Computed redesign of a 70-residue minibinder against a GNAT family N-acetyltransferase

The target is a GNAT family N-acetyltransferase from Aminobacter, possibly one domain of a longer protein. Enzymes of this family typically transfer an acetyl group from acetyl-CoA to a substrate.

Target sequence: MNDNAHTTLRPARSGDGQAVFDVTRHSVRELAQGHYSAEQIAGWMGNRTPDTYEALIAKGLMVVAEQDDRVVGFVDSEPGEVTRLFLLAGAAGSGLGKVLLEIGIQNARRDHDGPIKVESTINAEGFYRRHGFRTVERGYFSHGVGGEPIEIVHMEL
Starting binder sequence: SKKTIAILAEIDGEEIEQYRERITYEEAIKKAREIREKLKKEGLEFQIILIAEHMGKTIRIEVSDLMLEN

A model of the two together, with the target as the first chain:
Amino acid sequence: MNDNAHTTLRPARSGDGQAVFDVTRHSVRELAQGHYSAEQIAGWMGNRTPDTYEALIAKGLMVVAEQDDRVVGFVDSEPGEVTRLFLLAGAAGSGLGKVLLEIGIQNARRDHDGPIKVESTINAEGFYRRHGFRTVERGYFSHGVGGEPIEIVHMEL
Amino acid sequence: SKKTIAILAEIDGEEIEQYRERITYEEAIKKAREIREKLKKEGLEFQIILIAEHMGKTIRIEVSDLMLEN
Repeated sequence: MNDNAHTTLRPARSGDGQAVFDVTRHSVRELAQGHYSAEQIAGWMGNRTPDTYEALIAKGLMVVAEQDDRVVGFVDSEPGEVTRLFLLAGAAGSGLGKVLLEIGIQNARRDHDGPIKVESTINAEGFYRRHGFRTVERGYFSHGVGGEPIEIVHMEL
Repeated sequence: SKKTIAILAEIDGEEIEQYRERITYEEAIKKAREIREKLKKEGLEFQIILIAEHMGKTIRIEVSDLMLEN
């Protein structure tokens, strides 16, 4: 049992882009093995790189979760929307997702007076619903190059 | 959910408890804003840290000024 399994959440900072990219990539690939094709995963990731995430980090609302000095998850927000919430599989199901979501929701209230939105994957819909989000609409998402769109659920709190 | 159990301020390398009560994250952010203003008026440099607890394990949340803004 390792007490260094304590989790620290902190604002993301310059240099975290690689770790955030890796968490995203691994999380999407693991979820896709049961729900999405390789073509859909290619569409999801598009042409994203670690520098894509450095640009998001620079906007100032991303929060990372660390265990043993490794980024294991993160949440990002914009006014009115929790835009990204990812956890490595080993950290999923531990309640950390709920804490990250609460931070993301509070950050999304910045400069915003309406419902808080998420675009959820099919497999995460239950998680958001358990935390008070309601389904508004279903749709498809692709960033792009060389892939099939991914089914998504538009939800609001 | 009332998962936040304490608010600390790190001042000169020491973590000093500022508040202890089981409250929601939203309530903790409101209280942390008050604590930030008090410490700023005292001319102190500090880092606000929230302590959350889930299933017997603690989670430390380092809070920036941006996270405390509306």

The structures and the outcomes below are all computed: each binding effect is read from a modelled complex and the score of its interface, and none is measured.

The site on the target combines an exposed strand, T7 to P11, with a helix that presents K98, V99, E102, I103, Q106 and N107. Loop residues G60, L61, G95 and R110 border it, with V63 nearby. In the starting binder, strand 4 (I59 to E62) lies along the target strand, and R60 and E62 form backbone hydrogen bonds with it. Binder Y25, on helix 1, covers target E102, I103 and Q106, while K3 rests on K98. At the binder's C-terminal end, L66 touches G60 and R110, M67 touches V63, and E69 forms a salt bridge with R110.

Step 1. The replacement is L to K at position 66, in the C-terminal loop. It is predicted to be harmless, with no real change by the score, and the working design stays as it is. L66 lies against target G60 and R110, and K66 keeps both contacts. The new positive charge sits near that of R110, but the lysine's long chain probably preserves enough contact to offset this.

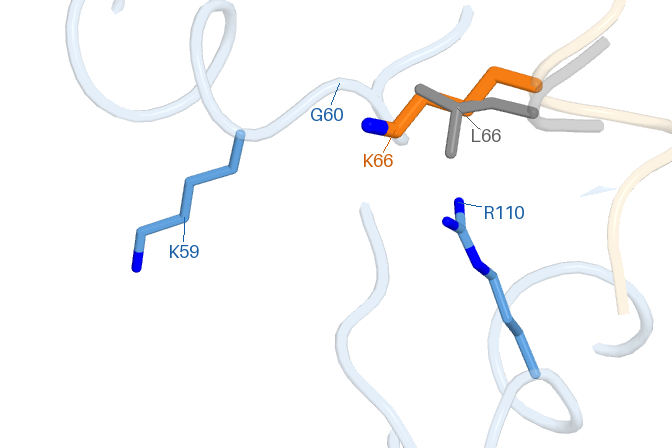
Close-up of L66K near target residues K59, G60 and R110, with the old side chain in gray, the new one in orange and the target in blue. Only one of the repeated predictions is pictured each time, with dashes for its possible hydrogen bonds; the description keeps to bonds found in a majority of the models.

Step 2. Two replacements on strand 4 come together: I to V at position 59 and E to D at position 62. The pair is predicted to bind far worse and is not kept. In the working design, I59 covers target T7 and L9, while E62 lies on T8 and R10 and bonds to L9 through its backbone. The model of the variant is too uncertain to show what replaces these contacts. Both new side chains are shorter, which may weaken the fit, but the two effects cannot be separated.

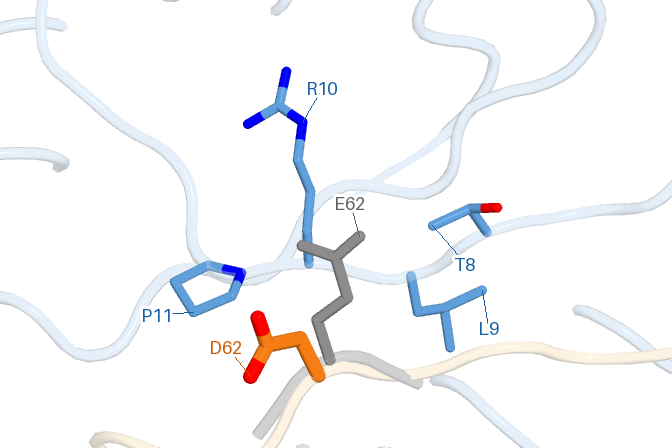
Close-up of E62D, laid onto the earlier design's pose, near target residues T8, L9, R10 and P11.

Step 3. Y becomes S at position 25, on helix 1. The change is predicted to be severely damaging, and the working design is retained. Y25 spreads over target E102, I103 and Q106. No reliable placement emerges for the variant, so its contacts cannot be read. Serine is small and lacks an aromatic ring, so it probably leaves this part of the helix uncovered.

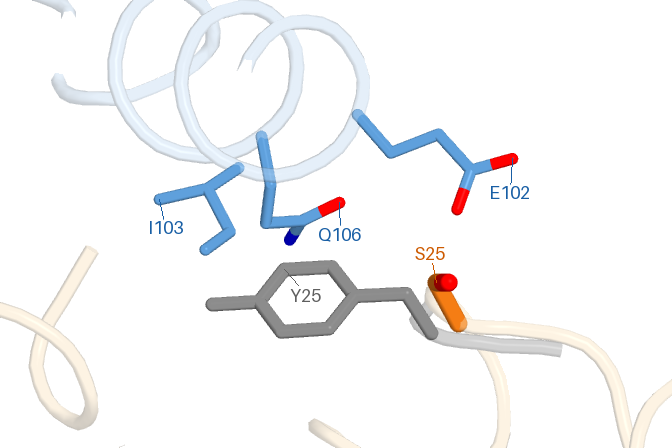
Close-up of Y25S, laid onto the earlier design's pose, near target residues E102, I103 and Q106.

Step 4. Here Y to K at position 25 is combined with L to F at position 66. The result is far inferior by the score, and neither replacement is carried forward. K25 makes only slight contact with target E102 and Q106, and F66 moves from G60 to N107 while still touching R110. Binder S1 and K3 lose their contacts with E102 and K98, and H54 moves from G95 to V99. Loss of the aromatic ring at position 25 is a likely contributor, though F66 may share the blame.

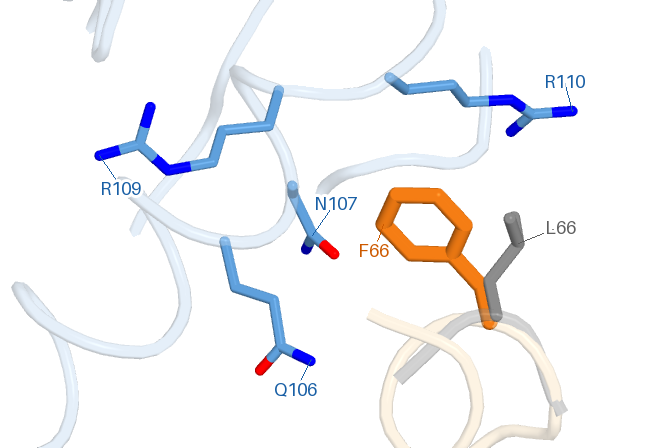
Close-up of L66F, with the old binder laid onto the new pose, near target residues Q106, N107, R109 and R110.

Step 5. The replacement is R to Y at position 60, on strand 4. It is predicted to be tolerated, leaving the score about level, and the working design does not change. The backbone hydrogen bonds with target T7 and L9 remain, and Y60 adds contact with T8. Since the backbone supplies the bonds in both versions, the side chain here probably matters less.

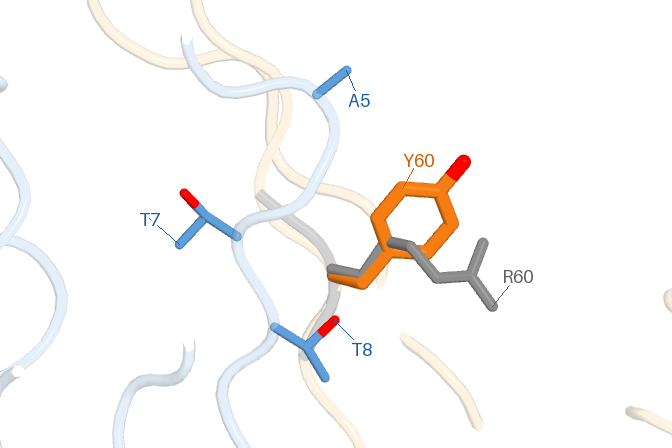
Close-up of R60Y near target residues A5, T7 and T8.

Step 6. E gives way to M at position 62. A large predicted loss follows, and the working design keeps E62. M62 still touches target T8 and R10 and still bonds to L9 through its backbone, so the listed contacts at this position do not account for the drop. What disappears is a negative charge beside the positive R10, which is a plausible reason.

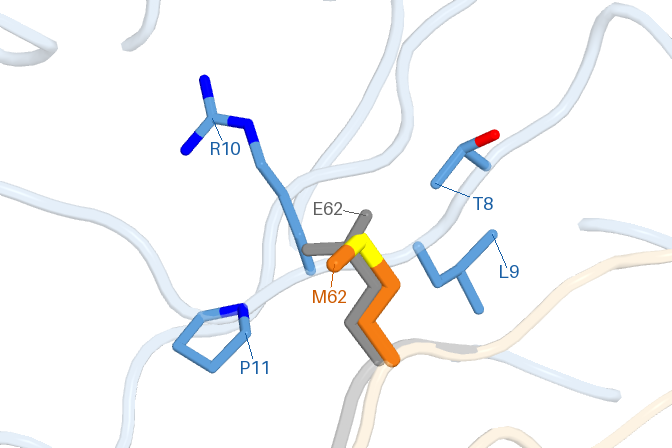
Close-up of E62M near target residues T8, L9, R10 and P11.

Step 7. Two strand 4 positions change together, I to A at 59 and E to Y at 62. This pair is predicted to bind far worse, and the working design stands. A59 is much smaller than the isoleucine that covers target T7 and L9, and Y62 lacks the charge that E62 places near R10. Either could hurt, but the modelled pose is unreliable and the step cannot apportion the loss.

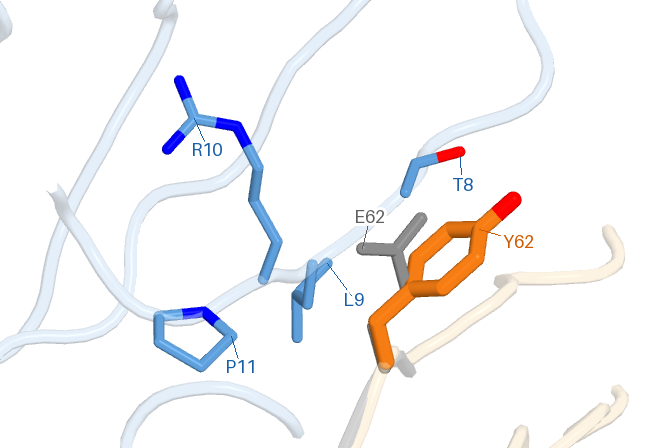
Close-up of E62Y, laid onto the earlier design's pose, near target residues T8, L9, R10 and P11.

Step 8. The C-terminal loop takes two replacements, L to Q at position 66 and M to V at position 67. Together they are predicted to be highly damaging, and both are dropped. Q66 leaves target G60 and R110 for P11, while V67 keeps V63 and adds R10, P11 and I103. The whole binder shifts, and Y25 trades E102 for K98 and V99. The extra contacts of V67 evidently do not compensate, but which replacement causes the shift is unclear.

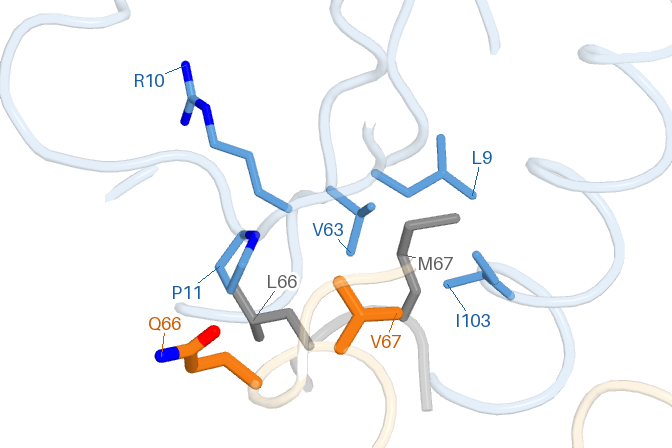
Close-up of L66Q and M67V, with the old binder laid onto the new pose, near target residues L9, R10, P11, V63 and I103.

Step 9. L to Y at position 66 is paired with N to D at position 70. The combination is predicted to bind worse, so the working design remains. Y66 gives up target G60 and R110 for L61, and binder M67 loses V63. Position 70 makes only slight contact with R110 before and after. The bulkier ring at position 66 may disturb the loop, though D70 is not ruled out.

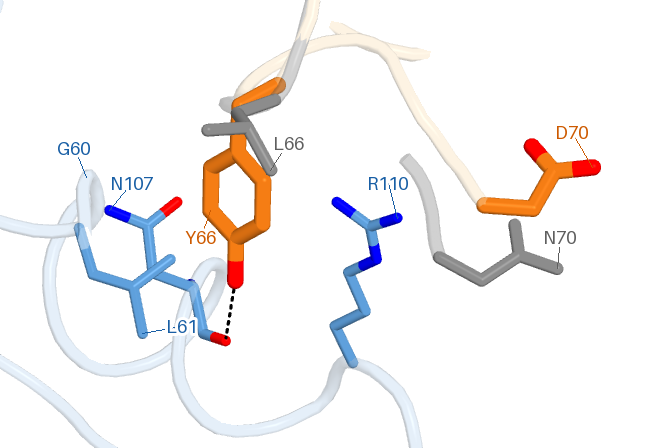
Close-up of L66Y and N70D near target residues G60, L61, N107 and R110.

Step 10. K becomes Y at position 3, on strand 1. The design is predicted to bind better, and Y3 joins the working design. K3 rests on target K98, which carries the same charge. Y3 instead lies on V99 and E102 and forms a hydrogen bond to E102. Removing a like charge and adding an aromatic side chain that can also hydrogen-bond probably suits this mixed surface.

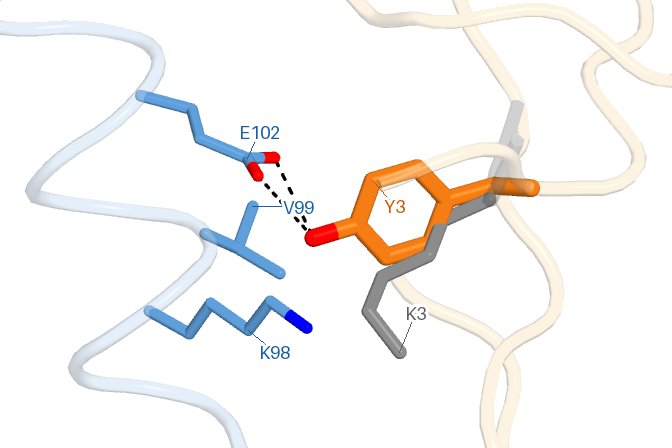
Close-up of K3Y near target residues K98, V99 and E102.

Step 11. The replacement is I to H at position 29, on helix 1. By the score it is neither a gain nor a loss, and I29 stays. H29 keeps the contact with target Q106 and adds a hydrogen bond to it. That polar bond probably does little more than make up for the greasy surface lost with isoleucine.

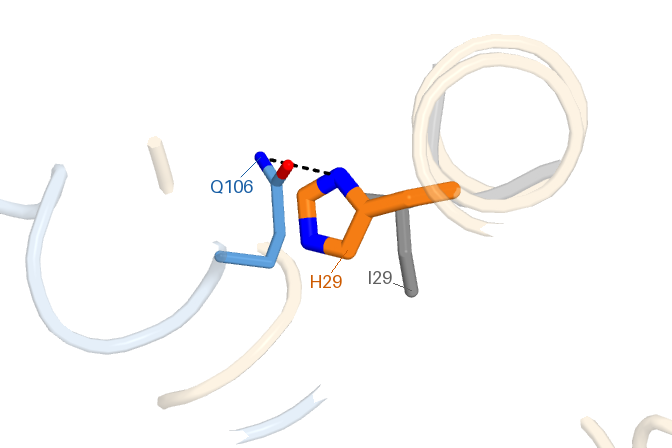
Close-up of I29H near target residue Q106.

Step 12. E is exchanged for R at position 69, near the C-terminus. The swap is predicted to be harmless, with the score essentially unmoved, and the working design keeps E69. A salt bridge with target R110 is replaced by two positive charges near each other. The contacts alone would suggest a loss, so this salt bridge probably contributes little to the predicted binding.

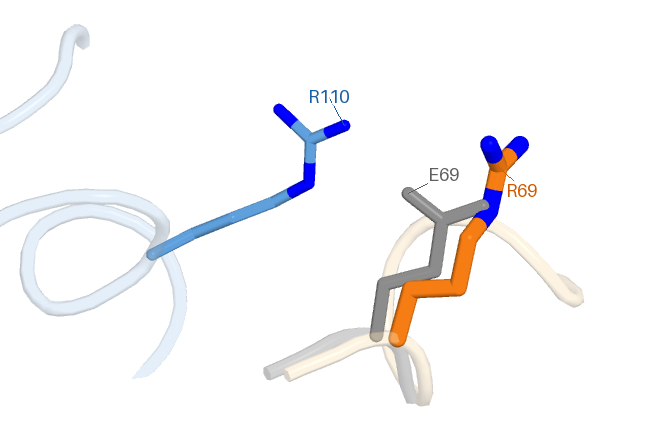
Close-up of E69R near target residue R110.

Step 13. I to V at position 61 and L to M at position 66 are made together. The pair is inferior by the score and is not adopted. V61 still touches target L9 and I103, and M66 keeps L61, loses G60 and touches R110. The contacts change little and do not clearly explain the result. The smaller valine may fill its place less well, but M66 could equally be responsible.

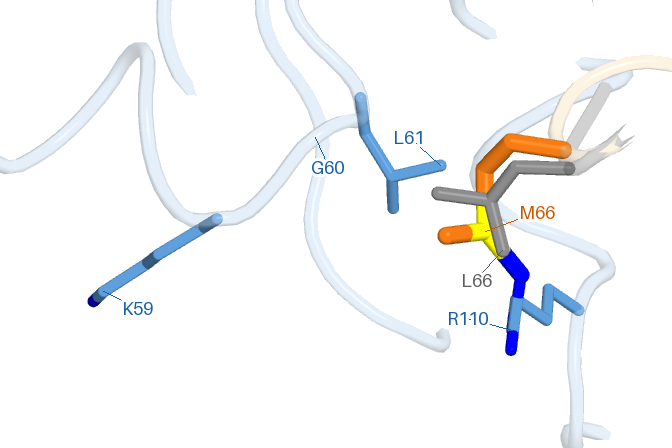
Close-up of L66M near target residues K59, G60, L61 and R110.

Step 14. Y to S at position 3 accompanies M to F at position 67. A large loss is predicted, and the working design keeps Y3 and M67. S3 has only slight contact with target K98 and gives up V99 and E102, whereas F67 keeps V63 and adds I103 and N107. Loss of the tyrosine is a reasonable suspect, since F67 gains contacts, but the step does not isolate it.

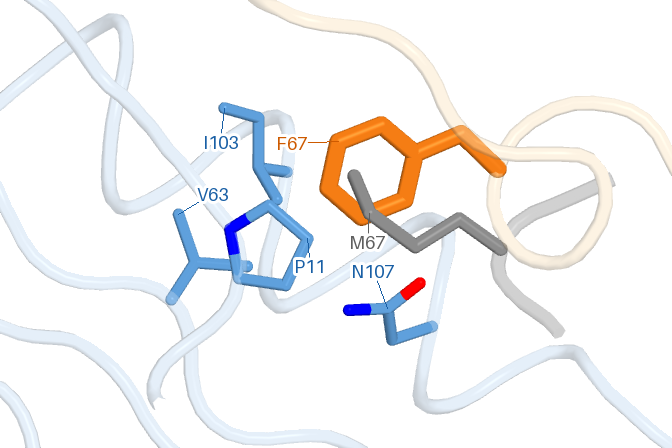
Close-up of M67F near target residues P11, V63, I103 and N107.

Step 15. The single replacement is L to H at position 66. It is predicted to be damaging, and L66 remains. H66 forms a hydrogen bond to the backbone of target G60 but no longer touches L61. A polar ring is probably a poorer partner for this partly greasy patch than leucine.

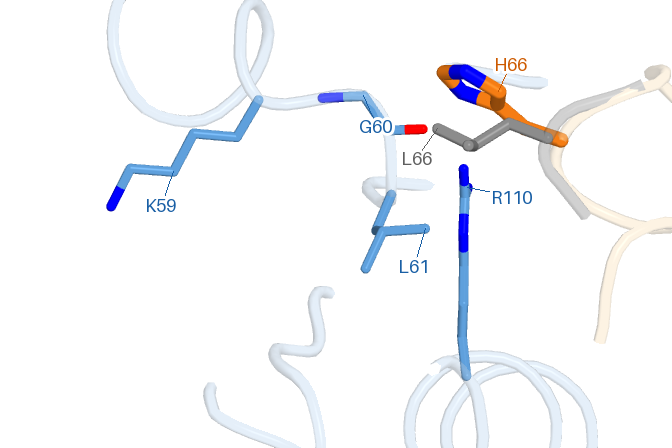
Close-up of L66H near target residues K59, G60, L61 and R110.

Step 16. T to V at position 4, on strand 1, is combined with V to L at position 63, on strand 4. The pair is predicted to be advantageous, and both replacements enter the working design alongside Y3. Neither position has a steady contact with the target before or after, so the interface does not explain the gain. Both new side chains are greasier or larger, which might steady the binder itself, but this is unproven and the credit cannot be divided.

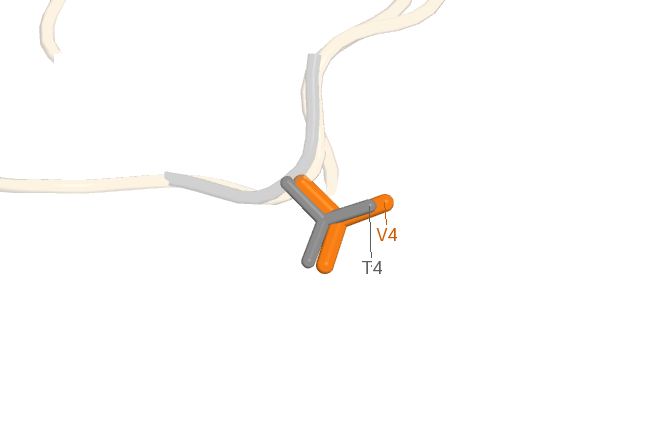
Close-up of T4V, with no target residue near enough to be drawn.

Step 17. E to S is the replacement at position 62. It is predicted to bind worse, and E62 is kept. S62 retains the backbone hydrogen bond with target L9 and some contact with R10, but loses T8. The shorter, uncharged side chain probably serves R10 less well.

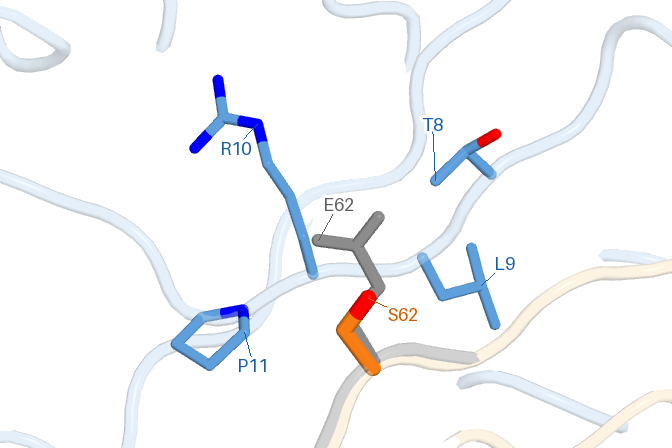
Close-up of E62S near target residues T8, L9, R10 and P11.

Step 18. The same position now receives A in place of E. This too is a predicted loss, and the working design is unchanged. As with serine, the backbone bond to target L9 and contact with R10 persist while T8 is lost. Binder S64 gains contact with P11, without rescuing the score. The missing negative charge is again the likely reason.

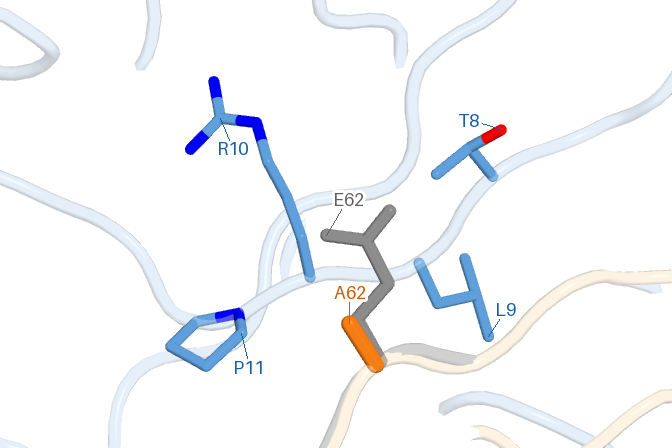
Close-up of E62A near target residues T8, L9, R10 and P11.

Step 19. E is replaced by D at position 26, on helix 1. The score stays about level, so the replacement is tolerated but not taken up. E26 has only slight contact with target Q106, while D26 forms a salt bridge with R109. The new bridge brings no clear predicted benefit, perhaps because it lies at an exposed edge.

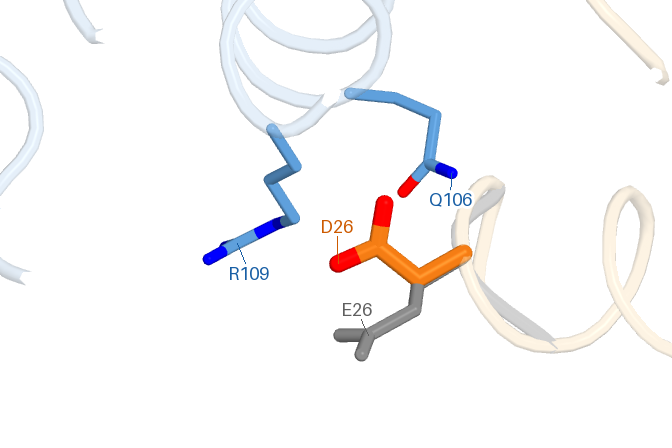
Close-up of E26D near target residues Q106 and R109.

The best design overall is therefore the starting binder with K3Y, T4V and V63L. It is predicted to bind far better than the start, with a confidently modelled interface.

Final binder sequence: SKYVIAILAEIDGEEIEQYRERITYEEAIKKAREIREKLKKEGLEFQIILIAEHMGKTIRIELSDLMLEN

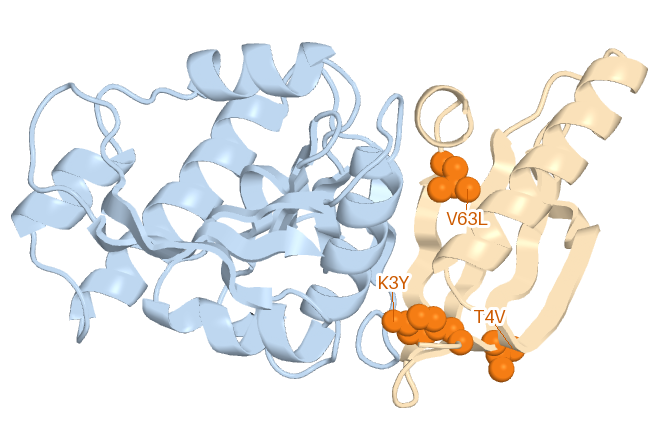
The whole final complex, with the target in pale blue, the binder in pale orange and the side chains that differ from the start as orange spheres.

What this target wants from a binder

The predictions favor a binder strand laid along target T7 to R10, held by backbone hydrogen bonds from positions 60 and 62. Position 62 should stay glutamate: methionine, serine and alanine each lose on their own, which fits a need for negative charge near R10. Aspartate was tried only alongside a change at 59, so it remains unsettled. Position 60 is more forgiving, as arginine and tyrosine score alike.

Against the target helix, tyrosine is favored at position 25, where serine alone is severely damaging. Tyrosine is also favored at position 3, where it meets V99 and E102 better than lysine does. Greasy residues at 59, 61 and 67 look worth keeping, but every change there came with another, so their individual weight is uncertain.

At position 66, leucine is the safe choice. Lysine is tolerated and histidine is not; phenylalanine, glutamine, tyrosine and methionine appear only in losing pairs. Charge swaps at the rim deserve less effort, since losing a salt bridge at 69 or gaining one at 26 barely moves the score. The predictions warn most clearly against removing the ring at 25 or the charge at 62. They also suggest that positions away from the target, such as 4 and 63, can matter, for reasons the contacts do not show.